# Substitutions in a nanobody against the DolP BON domain

Target, the BON domain of the Escherichia coli outer membrane lipoprotein DolP: DDGTLEVRVNSALSKDEQIKKEARINVTAYQGKVLLVGQSPNAELSARAKQIAMGVDGANEVYNEIRQGQ

Starting nanobody (VHH): EVQLVESGGGLVQAGGSLRLFCAASGFTSDDAVYAWLRQAPGKRREWVATIADDRRINYADSVKDRFTISRDNAKNTVSLQMNSLKPEDTAIYFCARYDFRRPPGSDGLSDYWGQGTQVTVSS

Co-folded model of the target and the binder:
């Protein structure tokens, strides 16, 4: 369900040390869709967060709303 | 036309409380995630809280246990109860709504923003 999906995506993101240290990302799952909201220091790290989320079982649609921040 | 309007901001002393409201109008579906974000002077916007439904609520670490987000679809409102306010909570607070992407061939982000409401916490 959506709660389990959020946990799996958060776990996957936490394994990337750069994301863990440099980005602040909220994962919200709703009806099997995953929304990423937050800040990242650059577009490359934001895109990598989306790719990691897309690799999680059950995360078939990922919406990346991470903004580049300071 | 769709619209988000924030209200409830103001000046409050540290330790005090405020409740913010976000009125959503013109939307035809409840299938969305709402968020509160804030922008302190000289900083970019940062995420504060998100809500999809009563069981799908998340908070930034800096506000956890002090802020409570809630959503009332019957009244088309989202609110943020802010307790134990600190000077570092001073910011313009924005309500955002994220609709999920349309089928293949659809364009763009489906995010909507209000104009913001100022919260000032004095020491």

The site lies mainly on DolP's β-strands. Hydrophobic L35 and V37 sit alongside polar N26 and T28 and aromatic Y30 and Y63, with charged residues including D2, E6, R24, E61, E65 and R67 around them.

In the starting nanobody, D31, A52 and F100 gather around target Y30, while V33, W47 and Y98 cover the hydrophobic pair. Both chains are numbered sequentially, without an antibody numbering scheme. All structures and binding effects here are computed; none of these nanobodies has been made or tested.

## D31W+R56G+N58H

This mutant is expected to be a weaker binder than the starting design. In CDR1, D31W removes a side chain that hydrogen-bonds to target Y30. In CDR2, R56G deletes one that grazes target D2, G3, E6 and A29, and N58H puts a ring where an amide meets target N26. The mutant has no reliable placement on DolP, so its new contacts are unknown.

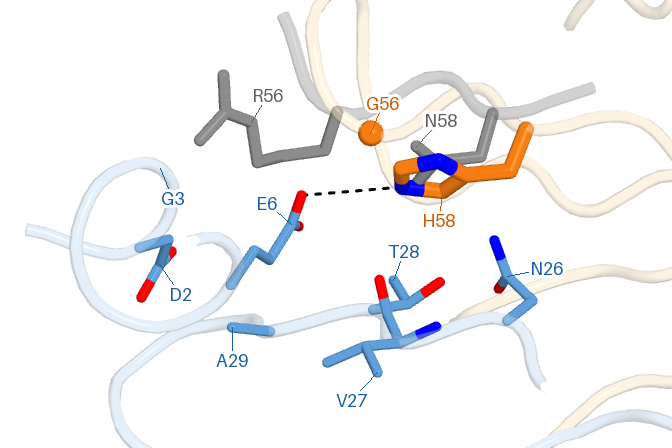
N58H and R56G near target D2, E6, N26 and A29, with old side chains in gray, new ones in orange and target residues in blue. Throughout, dashed lines are the polar contacts of just the one model drawn; only those that persist from model to model count as bonds in the text.

## D31N+N58K+F100K

Computed binding goes down from the start. F100, in CDR3, lies against target Y30, K33 and Y63, and a lysine there plausibly trades aromatic packing for repulsion from K33. D31N and N58K also alter the charge beside target Y30 and N26. The modelled complex is too uncertain to separate these effects.

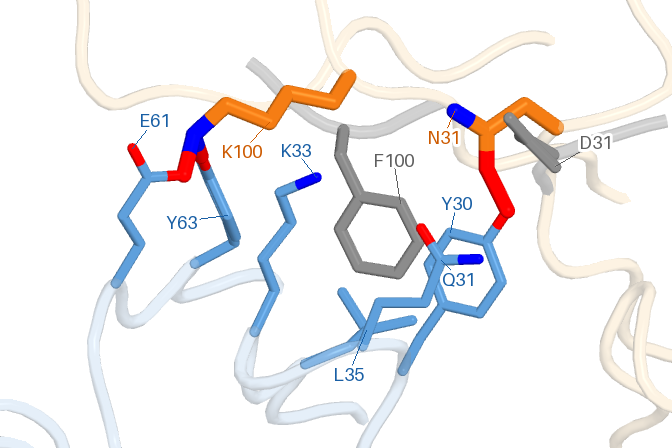
F100K and D31N with target Y30, K33, L35 and Y63.

## V33N+Y98V+R101V

Together these substitutions are expected to hurt, and the starting design stays. V33 in CDR1 touches target T28 and L35, Y98 in CDR3 spans target L35, V37 and E65, and R101 has no steady partner. No dependable binding mode emerges, but a polar residue at 33 and a smaller one at 98 would probably cover the hydrophobic patch less well.

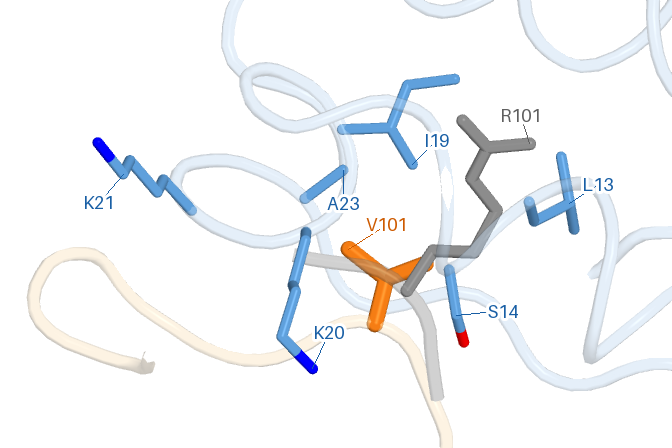
R101V with target L13, I19, K20 and K21, the old binder superimposed on the new pose.

## A52L+D54P+L109I

This mutant is expected to be a stronger binder and becomes the best design so far. In CDR2, A52 reaches only target Y30, whereas leucine also reaches T28. In CDR3, L109 only brushes target E65, whereas isoleucine rests against Y63 and E65. Position 54 has no steady contact before or after.

Elsewhere, binder W47 gains a backbone hydrogen bond to target Q39 and R56 a salt bridge to target D2, while E46 loses its bridge to target R24. Fuller nonpolar contact beside the two target tyrosines is a likely reason for the gain, though no substitution is isolated.

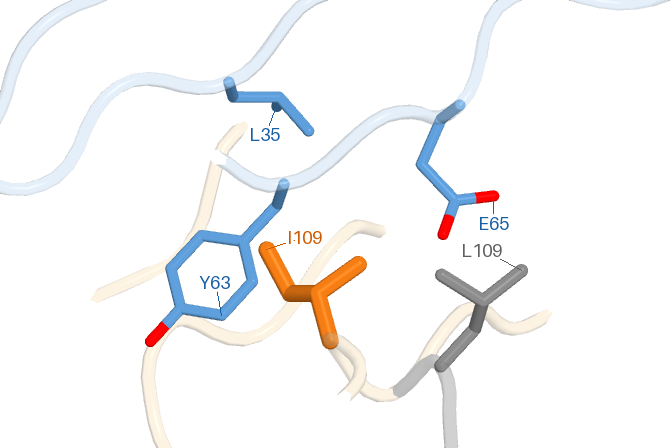
L109I with target L35, Y63 and E65, the old binder superimposed on the new pose.

## S106Y+I109L+D111S

Computed binding is about unchanged, so these CDR3 substitutions are not kept. D111S removes a negative charge close to target E65 but leaves only a glancing contact there. Leucine at 109 meets target Y63 and E65 as isoleucine does, and neither residue at 106 engages DolP. The backbone hydrogen bond to target Q39 passes from binder W47 to R45. Any relief of repulsion may be offset by lost packing.

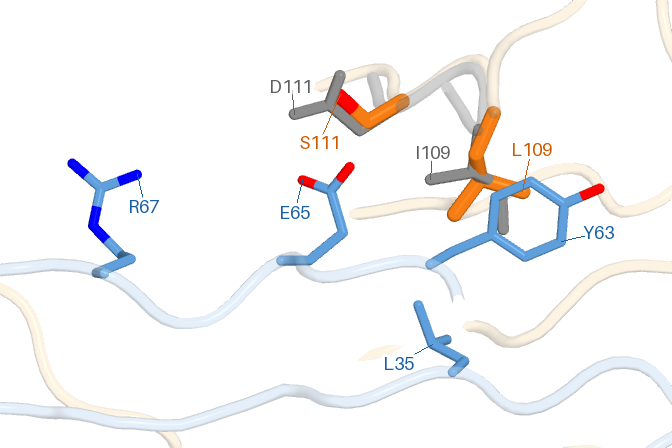
I109L and D111S beside target L35, Y63, E65 and R67.

## I109L+S110N+D111S

This combination is expected to help and is carried forward. S111 hydrogen-bonds to target E65, replacing a like-charge pairing with a suitable donor. N110 lies against target Y63, where serine has no steady contact, and binder P104 gains contact with target E61 and Y63. Position 109 draws back from Y63 and only skims E65.

The preceding mutant shares I109L and D111S without a gain, so removing the acid does not guarantee one. How the whole loop settles seems to matter.

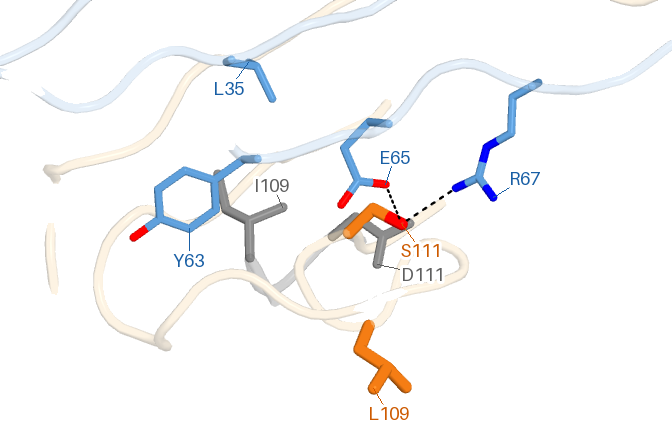
D111S and I109L with target L35, Y63, E65 and R67.

## R55G+R101F+L109I

Little change in binding is expected, and the best design so far stands. Positions 55 in CDR2 and 101 in CDR3 lack steady contacts in either form. Isoleucine at 109 exchanges a light touch on target E65 for packing against Y63, but binder P104 and N110 let go of that tyrosine. These shifts may roughly cancel.

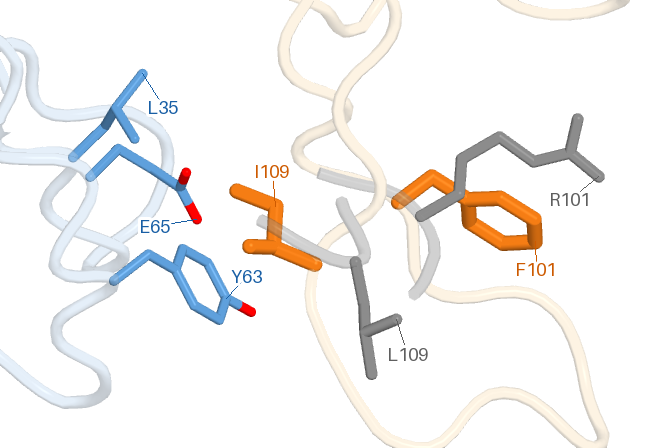
L109I and R101F with target L35, Y63 and E65, the old binder overlaid on the new pose.

## R56N+P104S+S111W

Computed binding goes down sharply. Each substitution replaces an engaged residue: R56 forms a salt bridge with target D2 and a hydrogen bond to the A29 backbone, P104 lies along target E61, V62 and Y63, and S111 bonds to target E65. Asparagine lacks arginine's reach and charge, and tryptophan may crowd the loop, but the mutant cannot be positioned well enough to confirm either explanation.

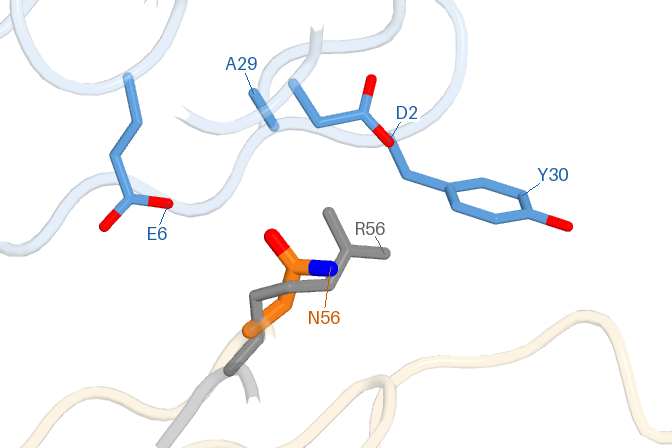
R56N near target D2, E6, A29 and Y30.

## D53N+L109I+N110A

Computed binding goes up, making this the best design so far. Where L109 only grazes target E65, I109 settles against L35, Y63 and E65. A110 gives up asparagine's contact with target Y63, and position 53 in CDR2 has no steady partner either way.

L109I brings no gain alongside R55G+R101F, so context appears important. The smaller neighbor at 110 may let isoleucine reach the hydrophobic patch, or losing the charge at 53 may contribute indirectly.

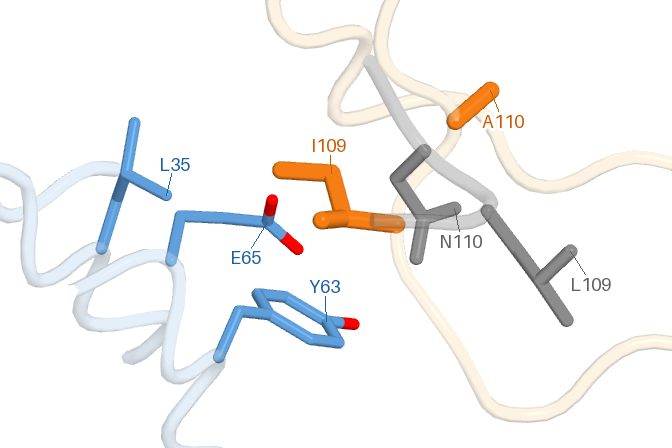
L109I and N110A with target L35, Y63 and E65, the old binder overlaid on the new pose.

## A32S+P103T+S111A

These substitutions are expected neither to help nor to hurt, and are left behind. Positions 32 in CDR1 and 103 in CDR3 make no lasting contact before or after. In the best design so far, S111 now only brushes target E65, and alanine does the same, which suggests that the hydroxyl is dispensable here.

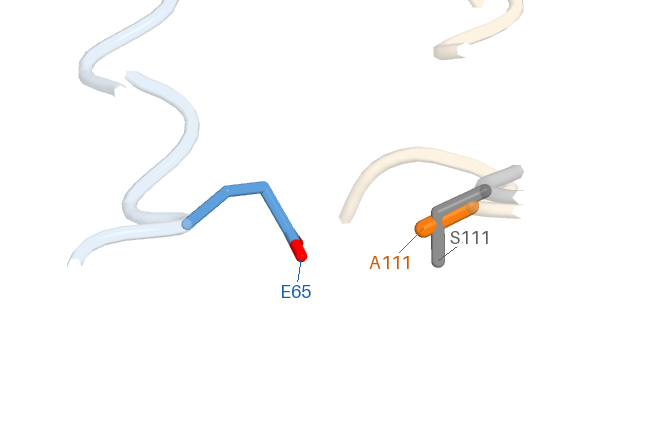
S111A beside target E65.

## N53D+P103R+I109L

This mutant is expected to be a much weaker binder. Yet position 103, previously unengaged, gains a salt bridge to target E65, and L109 keeps contact with target L35 and Y63 while meeting E65 through a backbone hydrogen bond. Position 53 remains without a partner.

Elsewhere, binder R56 switches its salt bridge from target E6 to D2, and F100 loses its backbone hydrogen bond to target K33. The contacts do not readily explain so large a drop.

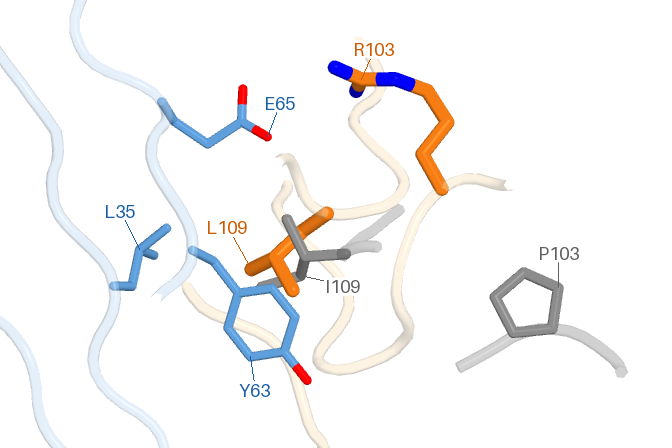
I109L and P103R with target L35, Y63 and E65.

## V33I+R56N+A110N

Computed binding falls steeply. R56 lies against target D2, pairs with E6 and hydrogen-bonds to the A29 backbone, whereas N56 manages only a hydrogen bond to E6. I33 keeps valine's partners, target T28 and L35, and position 110 stays unengaged. Losing a long cation at this acidic edge is a plausible cause, although binder W47 also loses contact with target V37.

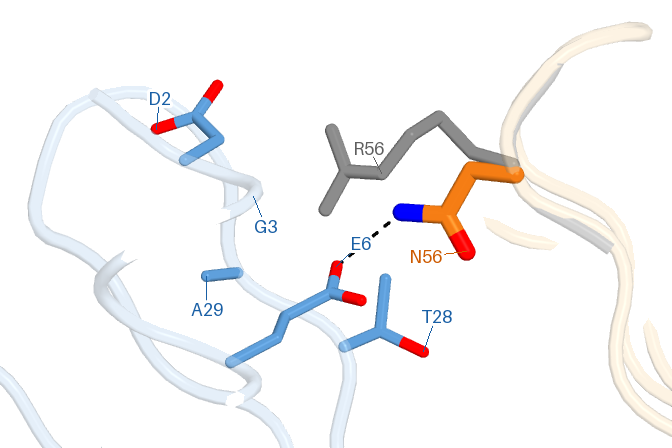
R56N with target D2, G3, E6, T28 and A29.

## V33A+T50N+F100L

This set is expected to hurt badly. V33 and F100 both cover target L35, with F100 also against target Y30 and K33, so shrinking both probably leaves gaps. In CDR2, T50N alters a residue that fits against target N26 and hydrogen-bonds to it. No trustworthy pose is available to show the replacements' contacts.

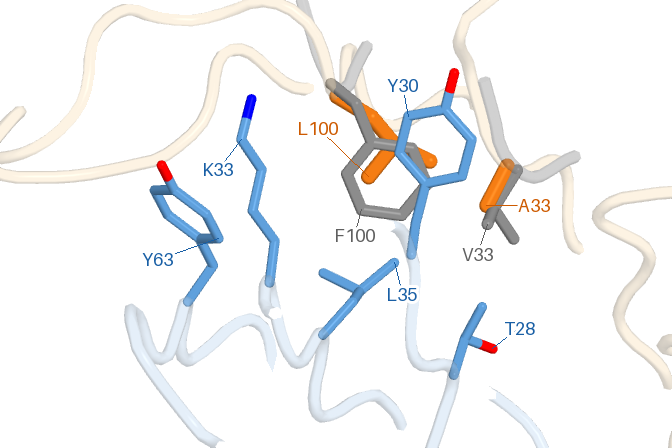
F100L and V33A with target T28, Y30, K33, L35 and Y63.

## L52K+R56N+Y98L

A much weaker binder is expected, and its placement on DolP is unresolved. L52K puts a charge where leucine meets target T28 and Y30, R56N removes the cation paired with target E6, and Y98L takes away the ring lying across target L35, V37 and E65. Any of these could contribute.

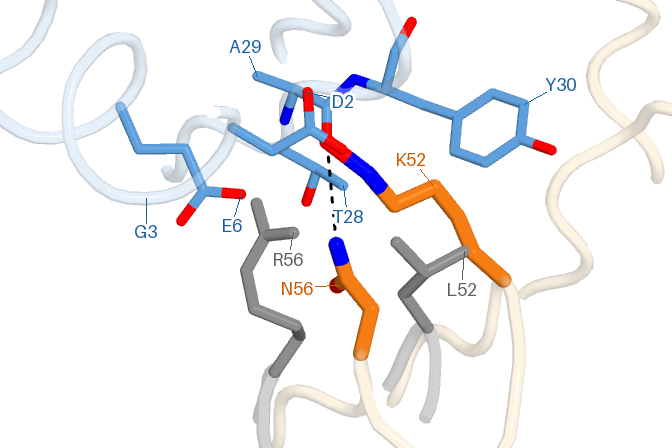
L52K and R56N near target D2, E6, T28 and Y30.

## D31V+N58L+F100Y

Computed binding drops far below that of the best design so far. Valine and leucine side chains cannot make the hydrogen bonds that D31 and N58 form with target Y30 and N26. F100Y adds a hydroxyl to a ring set among target Y30, K33 and L35. With no convincing model of the complex, it is unclear whether that hydroxyl fits.

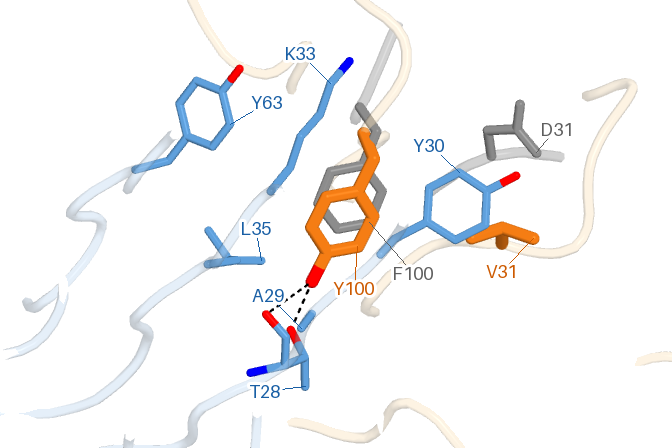
F100Y and D31V with target Y30, K33, L35 and Y63.

## T50N+R102L+S111N

These substitutions are expected to hurt considerably. N50 hydrogen-bonds to target T28 instead of threonine's partner N26, and binder N58 loses its bond to N26 as well. In CDR3, R102L trades a salt bridge with target E61 for a backbone hydrogen bond to Y63, and N111 loses serine's faint contact with target E65. The lost polar pairings at N26 and E61 may account for the decline.

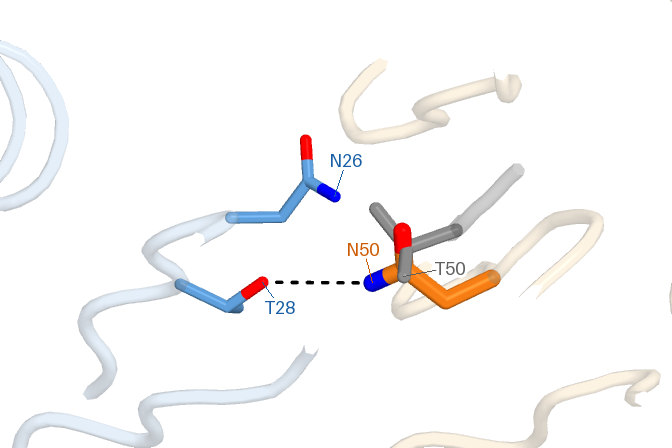
T50N beside target N26 and T28.

## L52A+R101G+A110Q

This mutant is expected to bind much more weakly. Alanine at 52 scarcely reaches target T28 and Y30, which leucine covers, and nearby R56 loses its bonds to target E6 and A29. G101 picks up only a slight touch on target Y63, and position 110 remains unengaged. The result supports a packing role for L52, though glycine could also loosen CDR3.

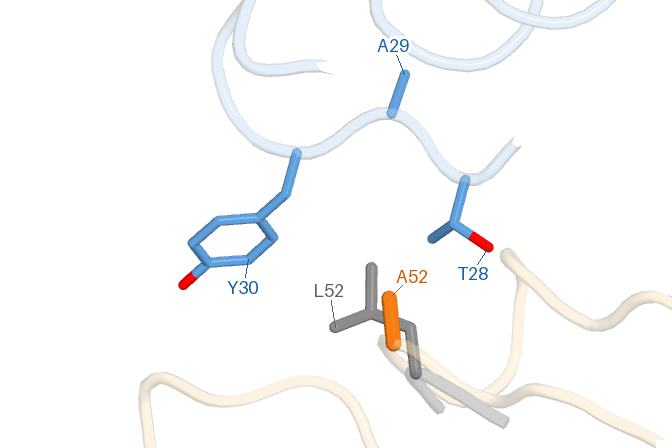
L52A with target T28, A29 and Y30.

## R101D+P103T+S111A

Computed binding holds about level, and the mutant is not adopted. D101 makes a backbone hydrogen bond to target K33, where arginine has no steady contact, while binder F100 loses its own bond to K33, possibly an even exchange. Position 103 still has no partner, and alanine at 111 skims target E65 as serine does.

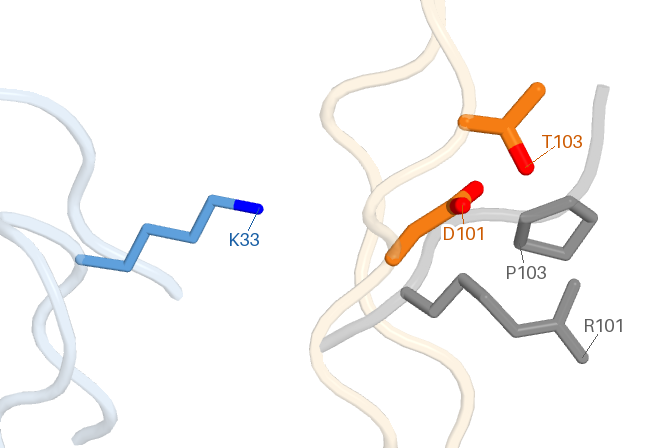
R101D and P103T with target K33.

## D31L+R56K+Y98W

The combination is expected to hurt. L31 stays against target Y30 but loses aspartate's hydrogen bond. K56 keeps the salt bridge to target E6 without arginine's contacts to D2 and A29. W98 retains tyrosine's partners and adds a hydrogen bond to target E65, while binder W47 loses contact with target V37. The new bond apparently does not make up for the losses.

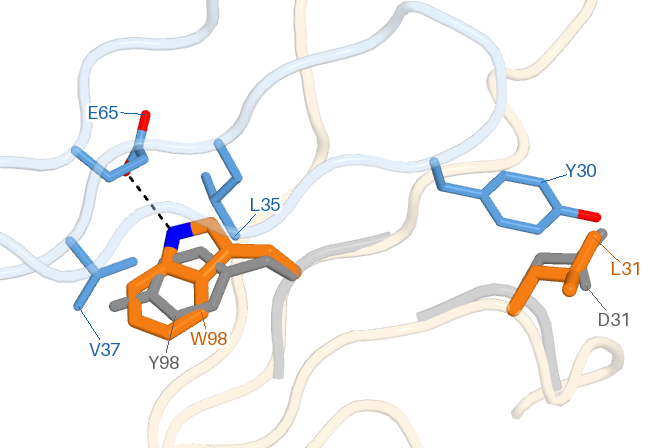
Y98W and D31L with target Y30, L35, V37 and E65.

## A52L+D53N+D54P+L109I+S110A+D111S

The best design overall comes from the D53N+L109I+N110A step and carries these net substitutions. It is expected to be a far stronger binder than the starting nanobody, with moderate confidence in its predicted interface.

Final sequence: EVQLVESGGGLVQAGGSLRLFCAASGFTSDDAVYAWLRQAPGKRREWVATILNPRRINYADSVKDRFTISRDNAKNTVSLQMNSLKPEDTAIYFCARYDFRRPPGSDGIASYWGQGTQVTVSS

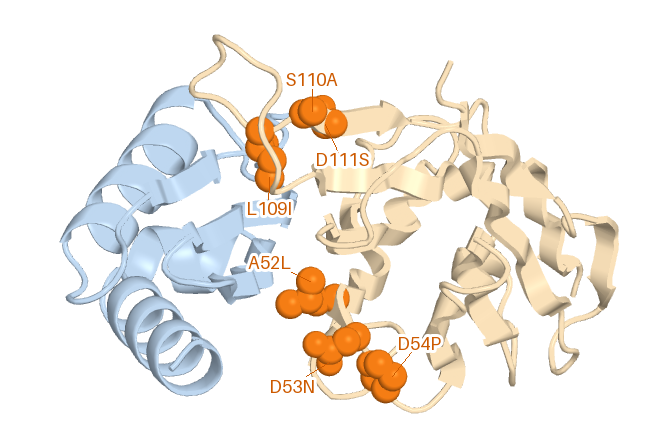
The final complex, with DolP in pale blue, the nanobody in pale orange and side chains that differ from the start as orange spheres.

## What DolP wants from a binder

The predictions favor nonpolar and aromatic cover across the strands. Binder V33, Y98, F100 and I109 surround target L35, L52 covers target T28 and Y30, and framework W47, never varied, lies over target R24, N26, V37 and G38. Isoleucine's advantage over leucine at 109 seems to depend on the accompanying substitutions.

Around this core, they favor hydrogen-bonding side chains: D31 for target Y30, and T50 and N58 for target N26. The acidic edges suit long cations, with R56 near target D2 and E6 and R102 at target E61. A small neutral residue, serine or alanine, suits position 111 beside target E65.

The predictions argue against shrinking or charging the core residues, replacing R56 even with lysine, removing the polar partners of target N26 and Y30, or adding bulk at 111. A new salt bridge alone is no assurance of better computed binding. Because every mutant combines several substitutions, these preferences for individual positions remain inferences.